The target is a thioredoxin domain-containing protein from sulfur-oxidizing symbionts: MQTENNLPELDQYNFHHRISEMSGHTVVFFTSPDCGACRAARFALASLREKNGLRVYEVDAVMNPALTNEFGFFHLPSLYLYIDGDYHAQIQSEANPDSLAHAIETLTAMPAEEEP

The starting design is a 70-residue minibinder: RRRRIRIVFLYSYDYYDYDNDEYYYVDIHVFIYEDDDGDDEITIVITVTITIVDGNKNVNVYTIIIVITR

The two are predicted to dock like this:
């Protein structure tokens, strides 16, 4: 029951195929169970998903080492924006819905960053 | 994509500060990235993150990242 109240998940086996099929904006959220900052970010992302219809998926960084290695982040949570199935940018924002929405809007107006 | 990762230590705890009506989350995370192309370089990342949620639901995040490349 509680797992169904969380964000939907992607894993290292389905990530690239599934993300390539997603139109519009998608946020990928790397997390783990031992991460207090991740809990704060999850609440903000869940709010944004419900309010704005933003597509959000989480990835467990411990259980998906191939993806963790691919992205090479130095902290959890780490958030990434995809647009129409293509990598766009890393999201660096305070963990509240308004800040996240503003960051996504700003990044959308900018050229895509190089994939990690 | 030539790196391998070993997540060595993930630790988190929280507490409530009754005097200030604030919740604190403290995360201590260690990542080890190893170059897959056969040279001897490794990168050790130690990240300490403090998240403070006050009574008005304002969230402040403070992060220190220490990176050691050998």
């Amino acid at each position: 029951m509680q797992t169904e109240n969380n964000l939907p998940e992607l894993d290292q086996y389905n990530f690239h195929h599934r993300i390539s099929e997603m139109s519009g904006h998608t946020v990928v959220f790397f997390t783990s169970p031992d991460c207090g900052a991740c809990r704060a970010a999850r609440f903000a992302l869940a709010s944004l998903r419900e309010k704005n219809g933003l597509r959000v998926y989480e990835v467990d960084a411990v259980m998906n080492p191939a993806l963790t290695n691919e992205f090479g982040f130095f902290h959890l949570p780490s958030l990434y924006l995809y647009i129409d199935g293509d990598y766009h940018a890393q999201i660096q924002s305070e963990a509240n819905p308004d800040s996240l929405a503003h960051a996504i809007e700003t990044l959308t107006a900018m050229p895509a960053e190089e994939e990690p | 994509r030539r790196r391998r990762i070993r997540i060595v230590f993930l630790y988190s705890y929280d507490y409530y500060d009754y005097d200030n009506d604030e919740y604190y989350y403290v995360d201590i995370h260690v990542f080890i990235y190893e170059d897959d192309d056969g040279d001897d370089e490794i990168t050790i990342v130690i990240t300490v993150t403090i998240t403070i949620v006050d009574g008005n639901k304002n969230v402040n995040v403070y992060t220190i990242i220490i990176v050691i490349t050998r």

Four binder strands meet a site made of loops and helices. On one side lie the target's D34, C35, G36, A37 and R39, and on the other its loop from G72 to L76, with V62 and N69 also in contact. All structures and binding outcomes here are computer predictions, not measurements.

## Round 1: Strands 1 and 2

The replacements are I5L and D21N. Binder I5 only grazes target N69, and D21 has no stable contact. Computed binding is essentially unchanged, so the starting design stays. L5 rests against target T68 and N69, while N21 remains out of contact; the added packing brings no evident gain here.

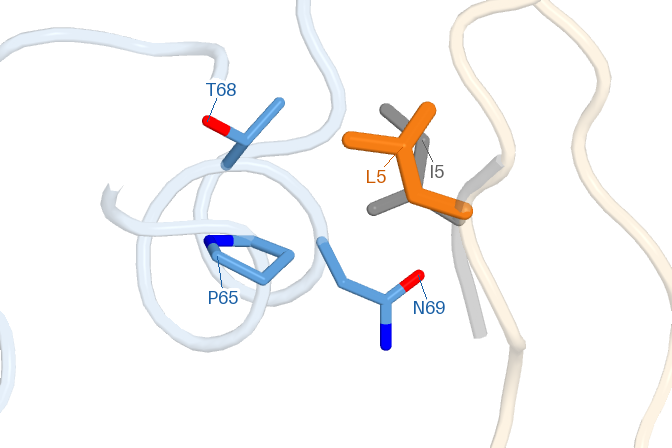
I5L near target P65, T68 and N69, with the old side chain gray, the new one orange and target residues blue. These views use one predicted model apiece and draw its polar contacts as dashes; the text counts only contacts that most of the models share.

## Round 2: Three strands

I5L comes with L10I, H29F and V45T. Binder I5 brushes target N69, L10 touches V62, and V45 touches F74. Binder H29 lies against target C35 and L76 and hydrogen-bonds to the D34 backbone.

The variant is predicted to bind more weakly and is dropped. It has no reliable placement on the target, so contacts cannot explain the loss.

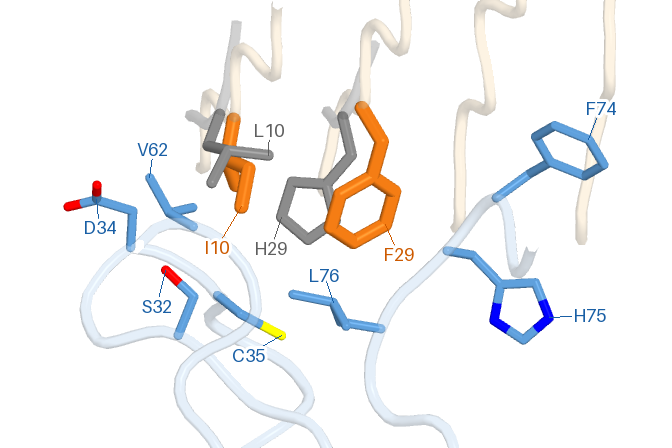
H29F and L10I near target D34, C35, V62 and L76.

## Round 3: Aliphatics and tyrosines

This round combines I7L, L10I, Y25Q and Y33E. Binder I7 has no lasting contact, L10 meets target V62, and Y25 meets G36. Binder Y33 touches target G72 and F74 and hydrogen-bonds to the F73 backbone.

Computed binding goes up, making this the best design so far. L7 reaches target A61 and V62, I10 adds P33, Q25 keeps G36, and E33 keeps only F74. Binder I5 gains target G72 and F74. Better nonpolar packing along strand 1 may outweigh several lost hydrogen bonds, though no replacement is tested alone.

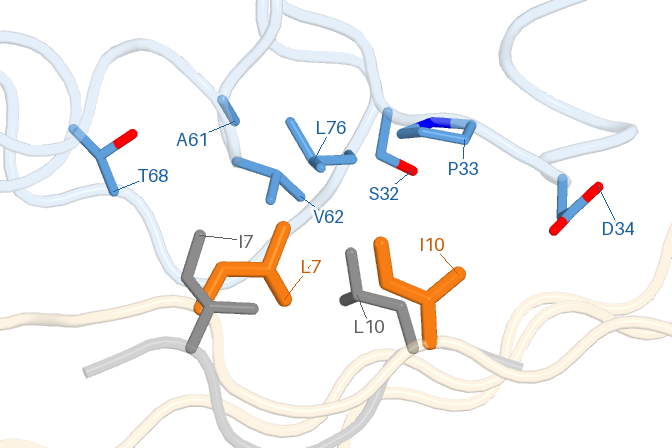
L10I and I7L near target P33, A61 and V62.

## Round 4: Strands 1 and 3

Next come I5T, S12A, V45I and T49R. Binder I5 makes a backbone hydrogen bond to target N69 and touches G72 and F74. Binder S12, V45 and T49 contact target D34, F74 and A37, respectively.

The predicted effect is strongly negative, with no dependable bound structure, and none is kept. A smaller, polar residue at binder position 5 could weaken packing, but the other changes are also suspects.

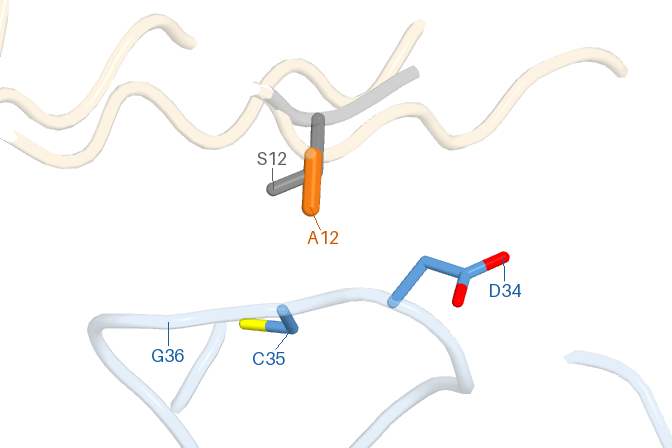
S12A, overlaid on the earlier design's pose, near target D34, C35 and G36.

## Round 5: Position 31

F31K alone changes a strand 2 residue that lies against target F73 and F74. The variant is predicted to bind much worse and is discarded. No convincing complex emerges. Lysine probably fails to supply the flat, nonpolar surface that suits these aromatic neighbors, and its charge would be costly to bury.

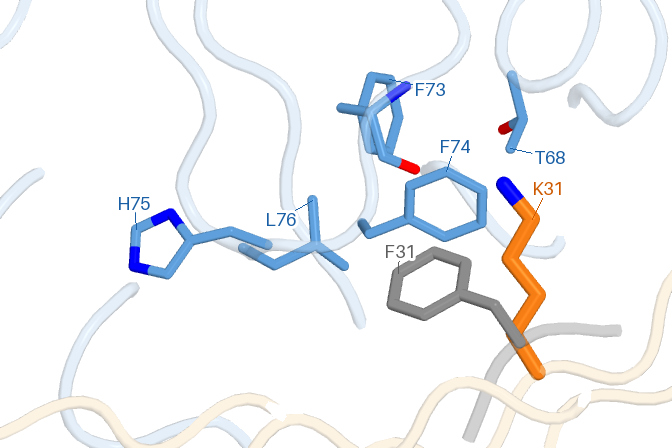
F31K, overlaid on the earlier design's pose, near target F73 and F74.

## Round 6: Positions 12 and 31

S12H and F31E replace the binder's serine beside target D34 and its phenylalanine beside target F73 and F74. Computed binding falls sharply, the placement is uncertain, and both are rejected. Either charge may be unwelcome at binder position 31, although S12H could contribute.

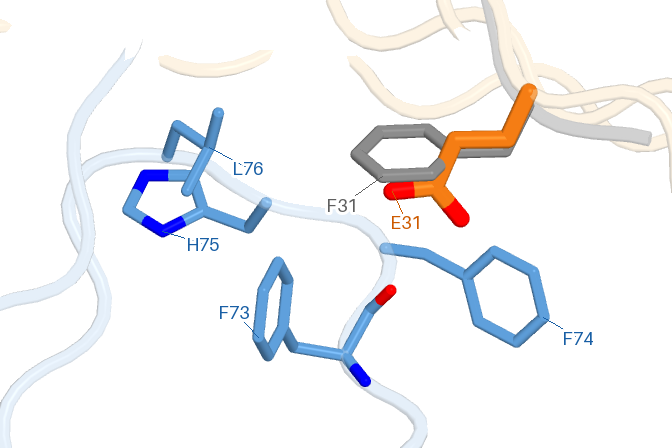
F31E, overlaid on the earlier design's pose, near target F73 and F74.

## Round 7: Along strand 2

D27L accompanies F31V. Binder D27 touches target C35 and G36 and hydrogen-bonds to the backbone of G36 and A37, while binder F31 meets target F73 and F74.

The pair is predicted to impair binding greatly and is set aside, with no trustworthy structure to inspect. Leucine's side chain cannot accept aspartate's hydrogen bonds, and valine covers less surface than phenylalanine; either could matter.

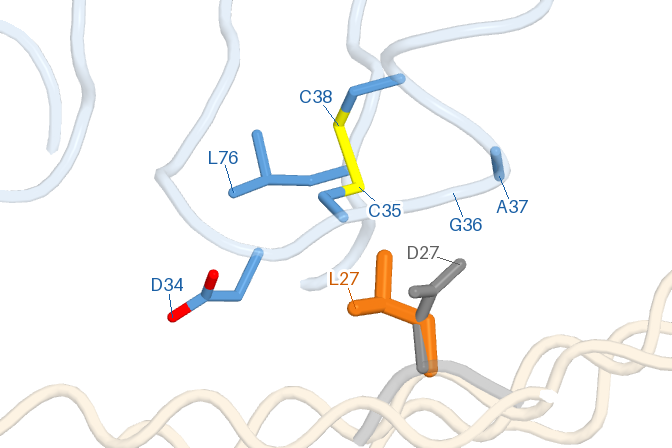
D27L, overlaid on the earlier design's pose, near target C35, G36 and A37.

## Round 8: Positions 25 and 31

Q25N shortens the binder side chain touching target G36, and F31H changes the ring against target F73 and F74. The design is predicted to bind far more weakly and is not retained. Its position on the target is unresolved. Histidine is aromatic but smaller and more polar, so a ring alone may not suffice.

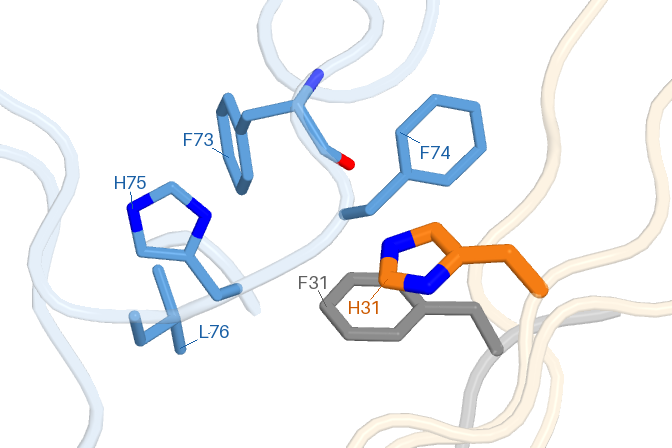
F31H near target F73, F74, H75 and L76.

## Round 9: Two strands

The set is L7I, I10R, D27H and F31I. Binder L7 touches target A61 and V62, and I10 touches P33 and V62. Binder D27 bonds to the target's G36 and A37 backbone, and F31 contacts F73 and F74.

Computed binding drops steeply, without a credible docked structure, and the set is abandoned. Losing the phenylalanine could be enough, but three other contact residues change too.

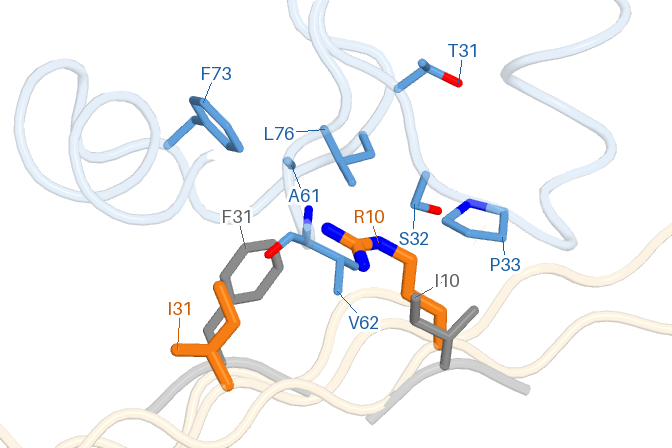
F31I and I10R, overlaid on the earlier design's pose, near target P33, V62 and F73.

## Round 10: Related side chains

I5V, I10L, D27E and F31W each stay within a chemical family. Binder I5 contacts target N69, G72 and F74; I10 contacts P33 and V62; D27 contacts C35 through A37; and F31 contacts F73 and F74.

Together they are predicted to impair binding severely and are dropped. No arrangement is reliable. Size and shape may matter as much as chemistry, since tryptophan needs more room and glutamate carries its charge farther out.

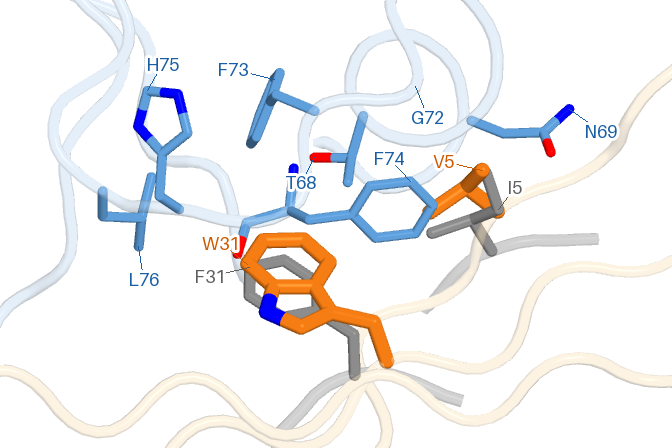
I5V and F31W near target N69, G72, F73 and F74.

## Round 11: Strands 2 and 4

H29F is paired with K57G. Binder H29 now hydrogen-bonds to target S32 and touches C35 and L76, while K57 makes no persistent contact.

The pair is predicted to bind more tightly and becomes the best design so far. F29 lies against target C35, H75 and L76, and binder L7 also reaches target L76, though I10 loses P33 and V62. G57 stays out of contact. A nonpolar ring plausibly suits this patch, but H29F was also in the weaker round 2 variant, so its value may depend on the surrounding sequence.

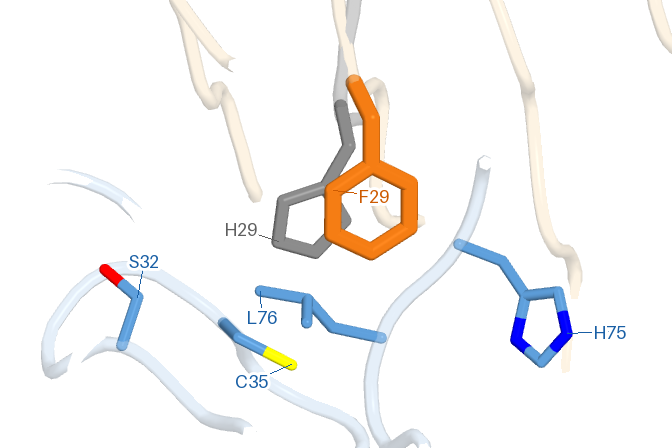
H29F near target S32, C35, H75 and L76.

## Round 12: Mixed side chains

Here I5L joins Y11K, Q25Y and V26Y. Binder I5 contacts target N69 and F74, Q25 touches target G36, and Y11 and V26 have no regular partners.

The predicted effect is large and negative, so none carries forward. L5 adds packing on target N69 and G72, and K11 skims D34. Neither new tyrosine holds a contact, and binder S12 loses its hydrogen bond to target D34. These modest shifts do not readily explain the size of the loss.

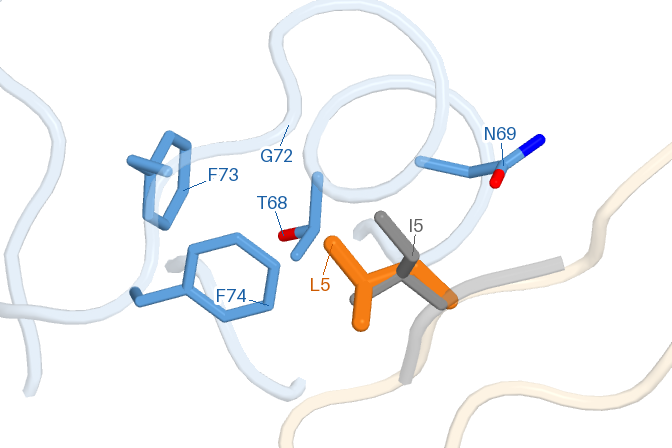
I5L near target N69, G72 and F74.

## Round 13: Position 67

V67R changes a strand 4 residue that by now has no consistent target contact. It is predicted to improve binding and joins the best design so far. R67 only brushes target F74, which explains little. Arginine may simply suit an exposed position better than valine does.

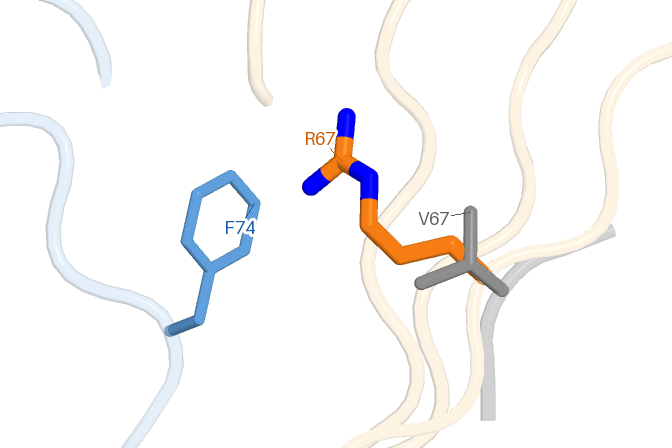
V67R near target F74.

## Round 14: Polarity and shape

The replacements are I5L, F9K, D21N and V45T. Binder I5 bonds through its backbone to target N69 and touches G72 and F74. Binder V45 also touches target F74, while F9 and D21 have no stable contacts.

This variant is predicted to bind better and takes over as the best design so far. L5 keeps the old contacts and adds packing on target N69, T45 retains F74, and binder Q25 gains target A37. K9 and N21 stay out of contact. Leucine's fit may help, but I5L has also appeared in unchanged and weaker variants. All four round 2 replacements are now present, which suggests that context matters.

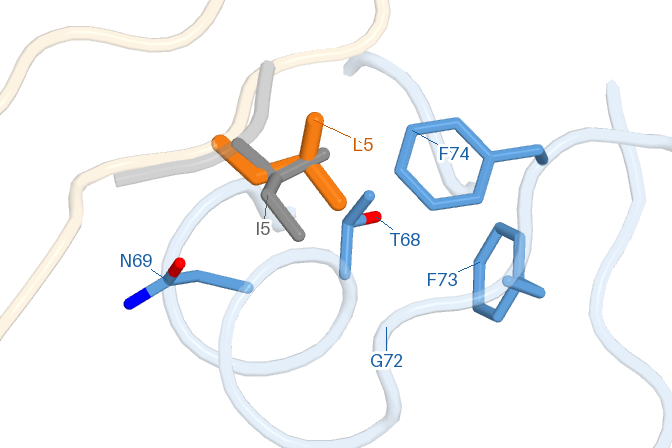
I5L near target T68, N69, G72 and F74.

## Round 15: Positions 4, 5, 7 and 29

R4Q, L5V, L7E and F29L arrive together. Binder R4 grazes target N69; L5 meets N69, G72 and F74; L7 meets A61, V62 and L76; and F29 meets C35, H75 and L76.

Computed binding goes far down, no placement is convincing, and the variant is rejected. Shrinking two packing residues while putting a charge beside a nonpolar patch is a plausible cause.

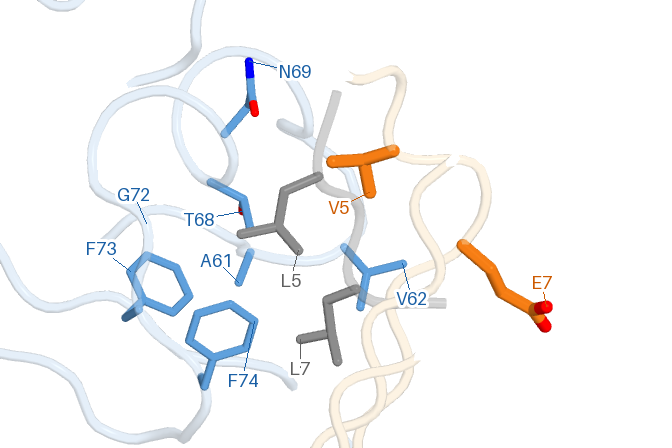
L5V and L7E, overlaid on the earlier design's pose, near target A61, V62, N69 and F74.

## Round 16: Position 47

T47M replaces a strand 3 threonine that touches target F74 and hydrogen-bonds to its backbone. The variant is predicted to bind much more weakly and is not kept. M47 lies against target H75 and L76 instead, and binder S12 loses its bond to target G36. Methionine has no hydroxyl, and its new packing apparently cannot make up for the lost bonds.

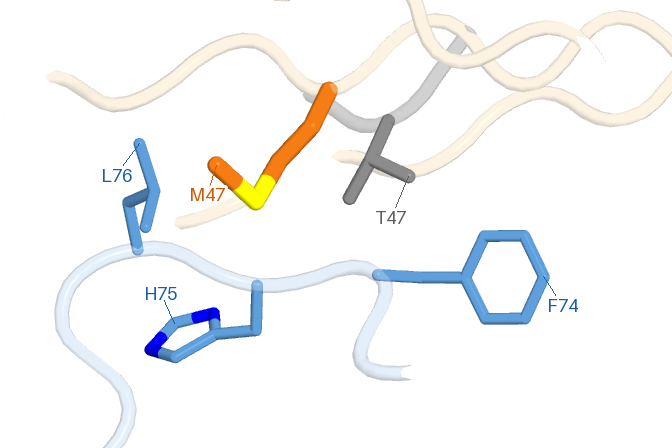
T47M near target F74, H75 and L76.

## Round 17: Strands 1 and 4

This set is S12H, D14Q, V59Y and R67F. Binder S12 hydrogen-bonds to the target's G36 backbone, while D14, V59 and R67 lightly touch target R39, E94 and F74, respectively.

A large negative effect is predicted, and the set is discarded. H12 bonds to the target's D34 backbone, Y59 meets A40, F67 meets F74, and Q14 loses contact. Binder L5, L7 and I10 each lose some packing, so the bulkier side chains may displace strand 1.

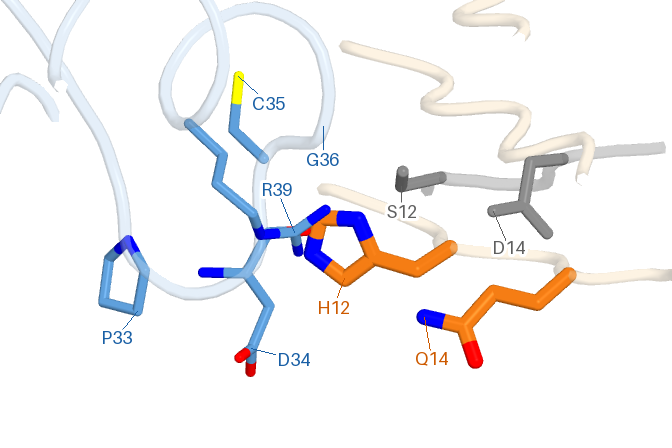
S12H and D14Q near target D34, G36 and R39.

## Round 18: Positions 47 and 67

T47W and R67L both involve target F74, which binder T47 touches and hydrogen-bonds to and R67 just reaches. The pair is predicted to bind far worse and is dropped. There is no dependable complex. Tryptophan, like methionine, adds bulk and removes the hydroxyl, though R67L may share responsibility.

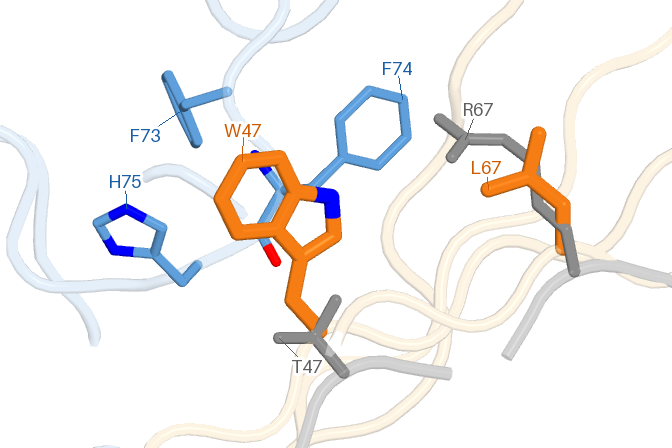
T47W and R67L, overlaid on the earlier design's pose, near target F73, F74 and H75.

## Round 19: Positions 10 and 29

I10P comes with F29E. Binder I10 now touches target D34, and F29 lies against target C35, H75 and L76.

Computed binding declines sharply, and neither is kept. P10 meets target V62, while E29 touches L76 and bonds to its backbone but loses C35 and H75. Lost ring packing may be responsible, as may proline, which lacks the backbone NH used in strand pairing.

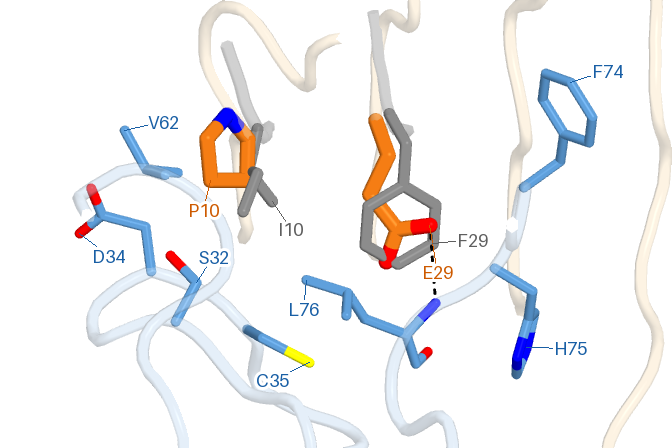
F29E and I10P near target C35, V62, H75 and L76.

## What the target favors

The best design overall comes from round 14, includes the replacements of rounds 3, 11 and 13, and is predicted to bind far more tightly than the start: RRRRLRLVKIYSYDYYDYDNNEYYQVDIFVFIEEDDDGDDEITITITVTITIVDGNGNVNVYTIIIRITR

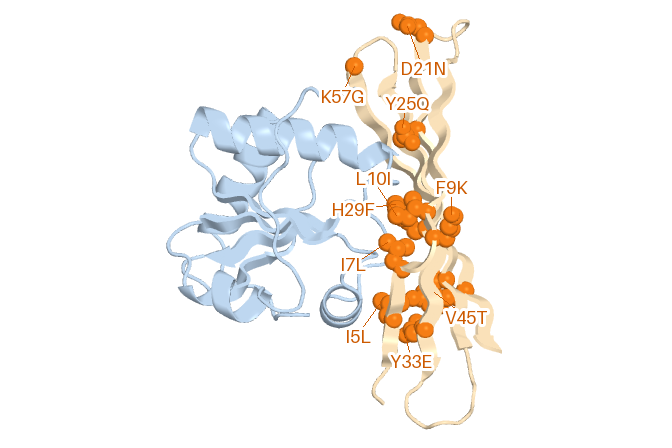
The final complex, with the target pale blue, the binder pale orange and side chains that differ from the start as orange spheres.

The predictions favor nonpolar packing along the target's F73 to L76 loop. Binder F31, against target F73 and F74, is strongly supported, although only its lysine replacement is tested alone. Binder F29 covers target C35, H75 and L76. Leucines at binder positions 5 and 7 extend the packing to target N69, G72, F74, A61 and V62, with their benefit seen only in combinations.

They also favor small polar side chains that bond to the target's backbone: binder T47 at target F74, binder D27 at target G36 and A37, and binder S12 at target G36. Only T47 has a test of its own. At the fringe, arginine is preferred to valine at binder position 67.

The predictions argue against charge at binder position 31, bulky nonpolar residues at 47 and, less certainly, acidic residues at 7 and 29. New contacts alone do not ensure better computed binding when they cost existing packing or hydrogen bonds.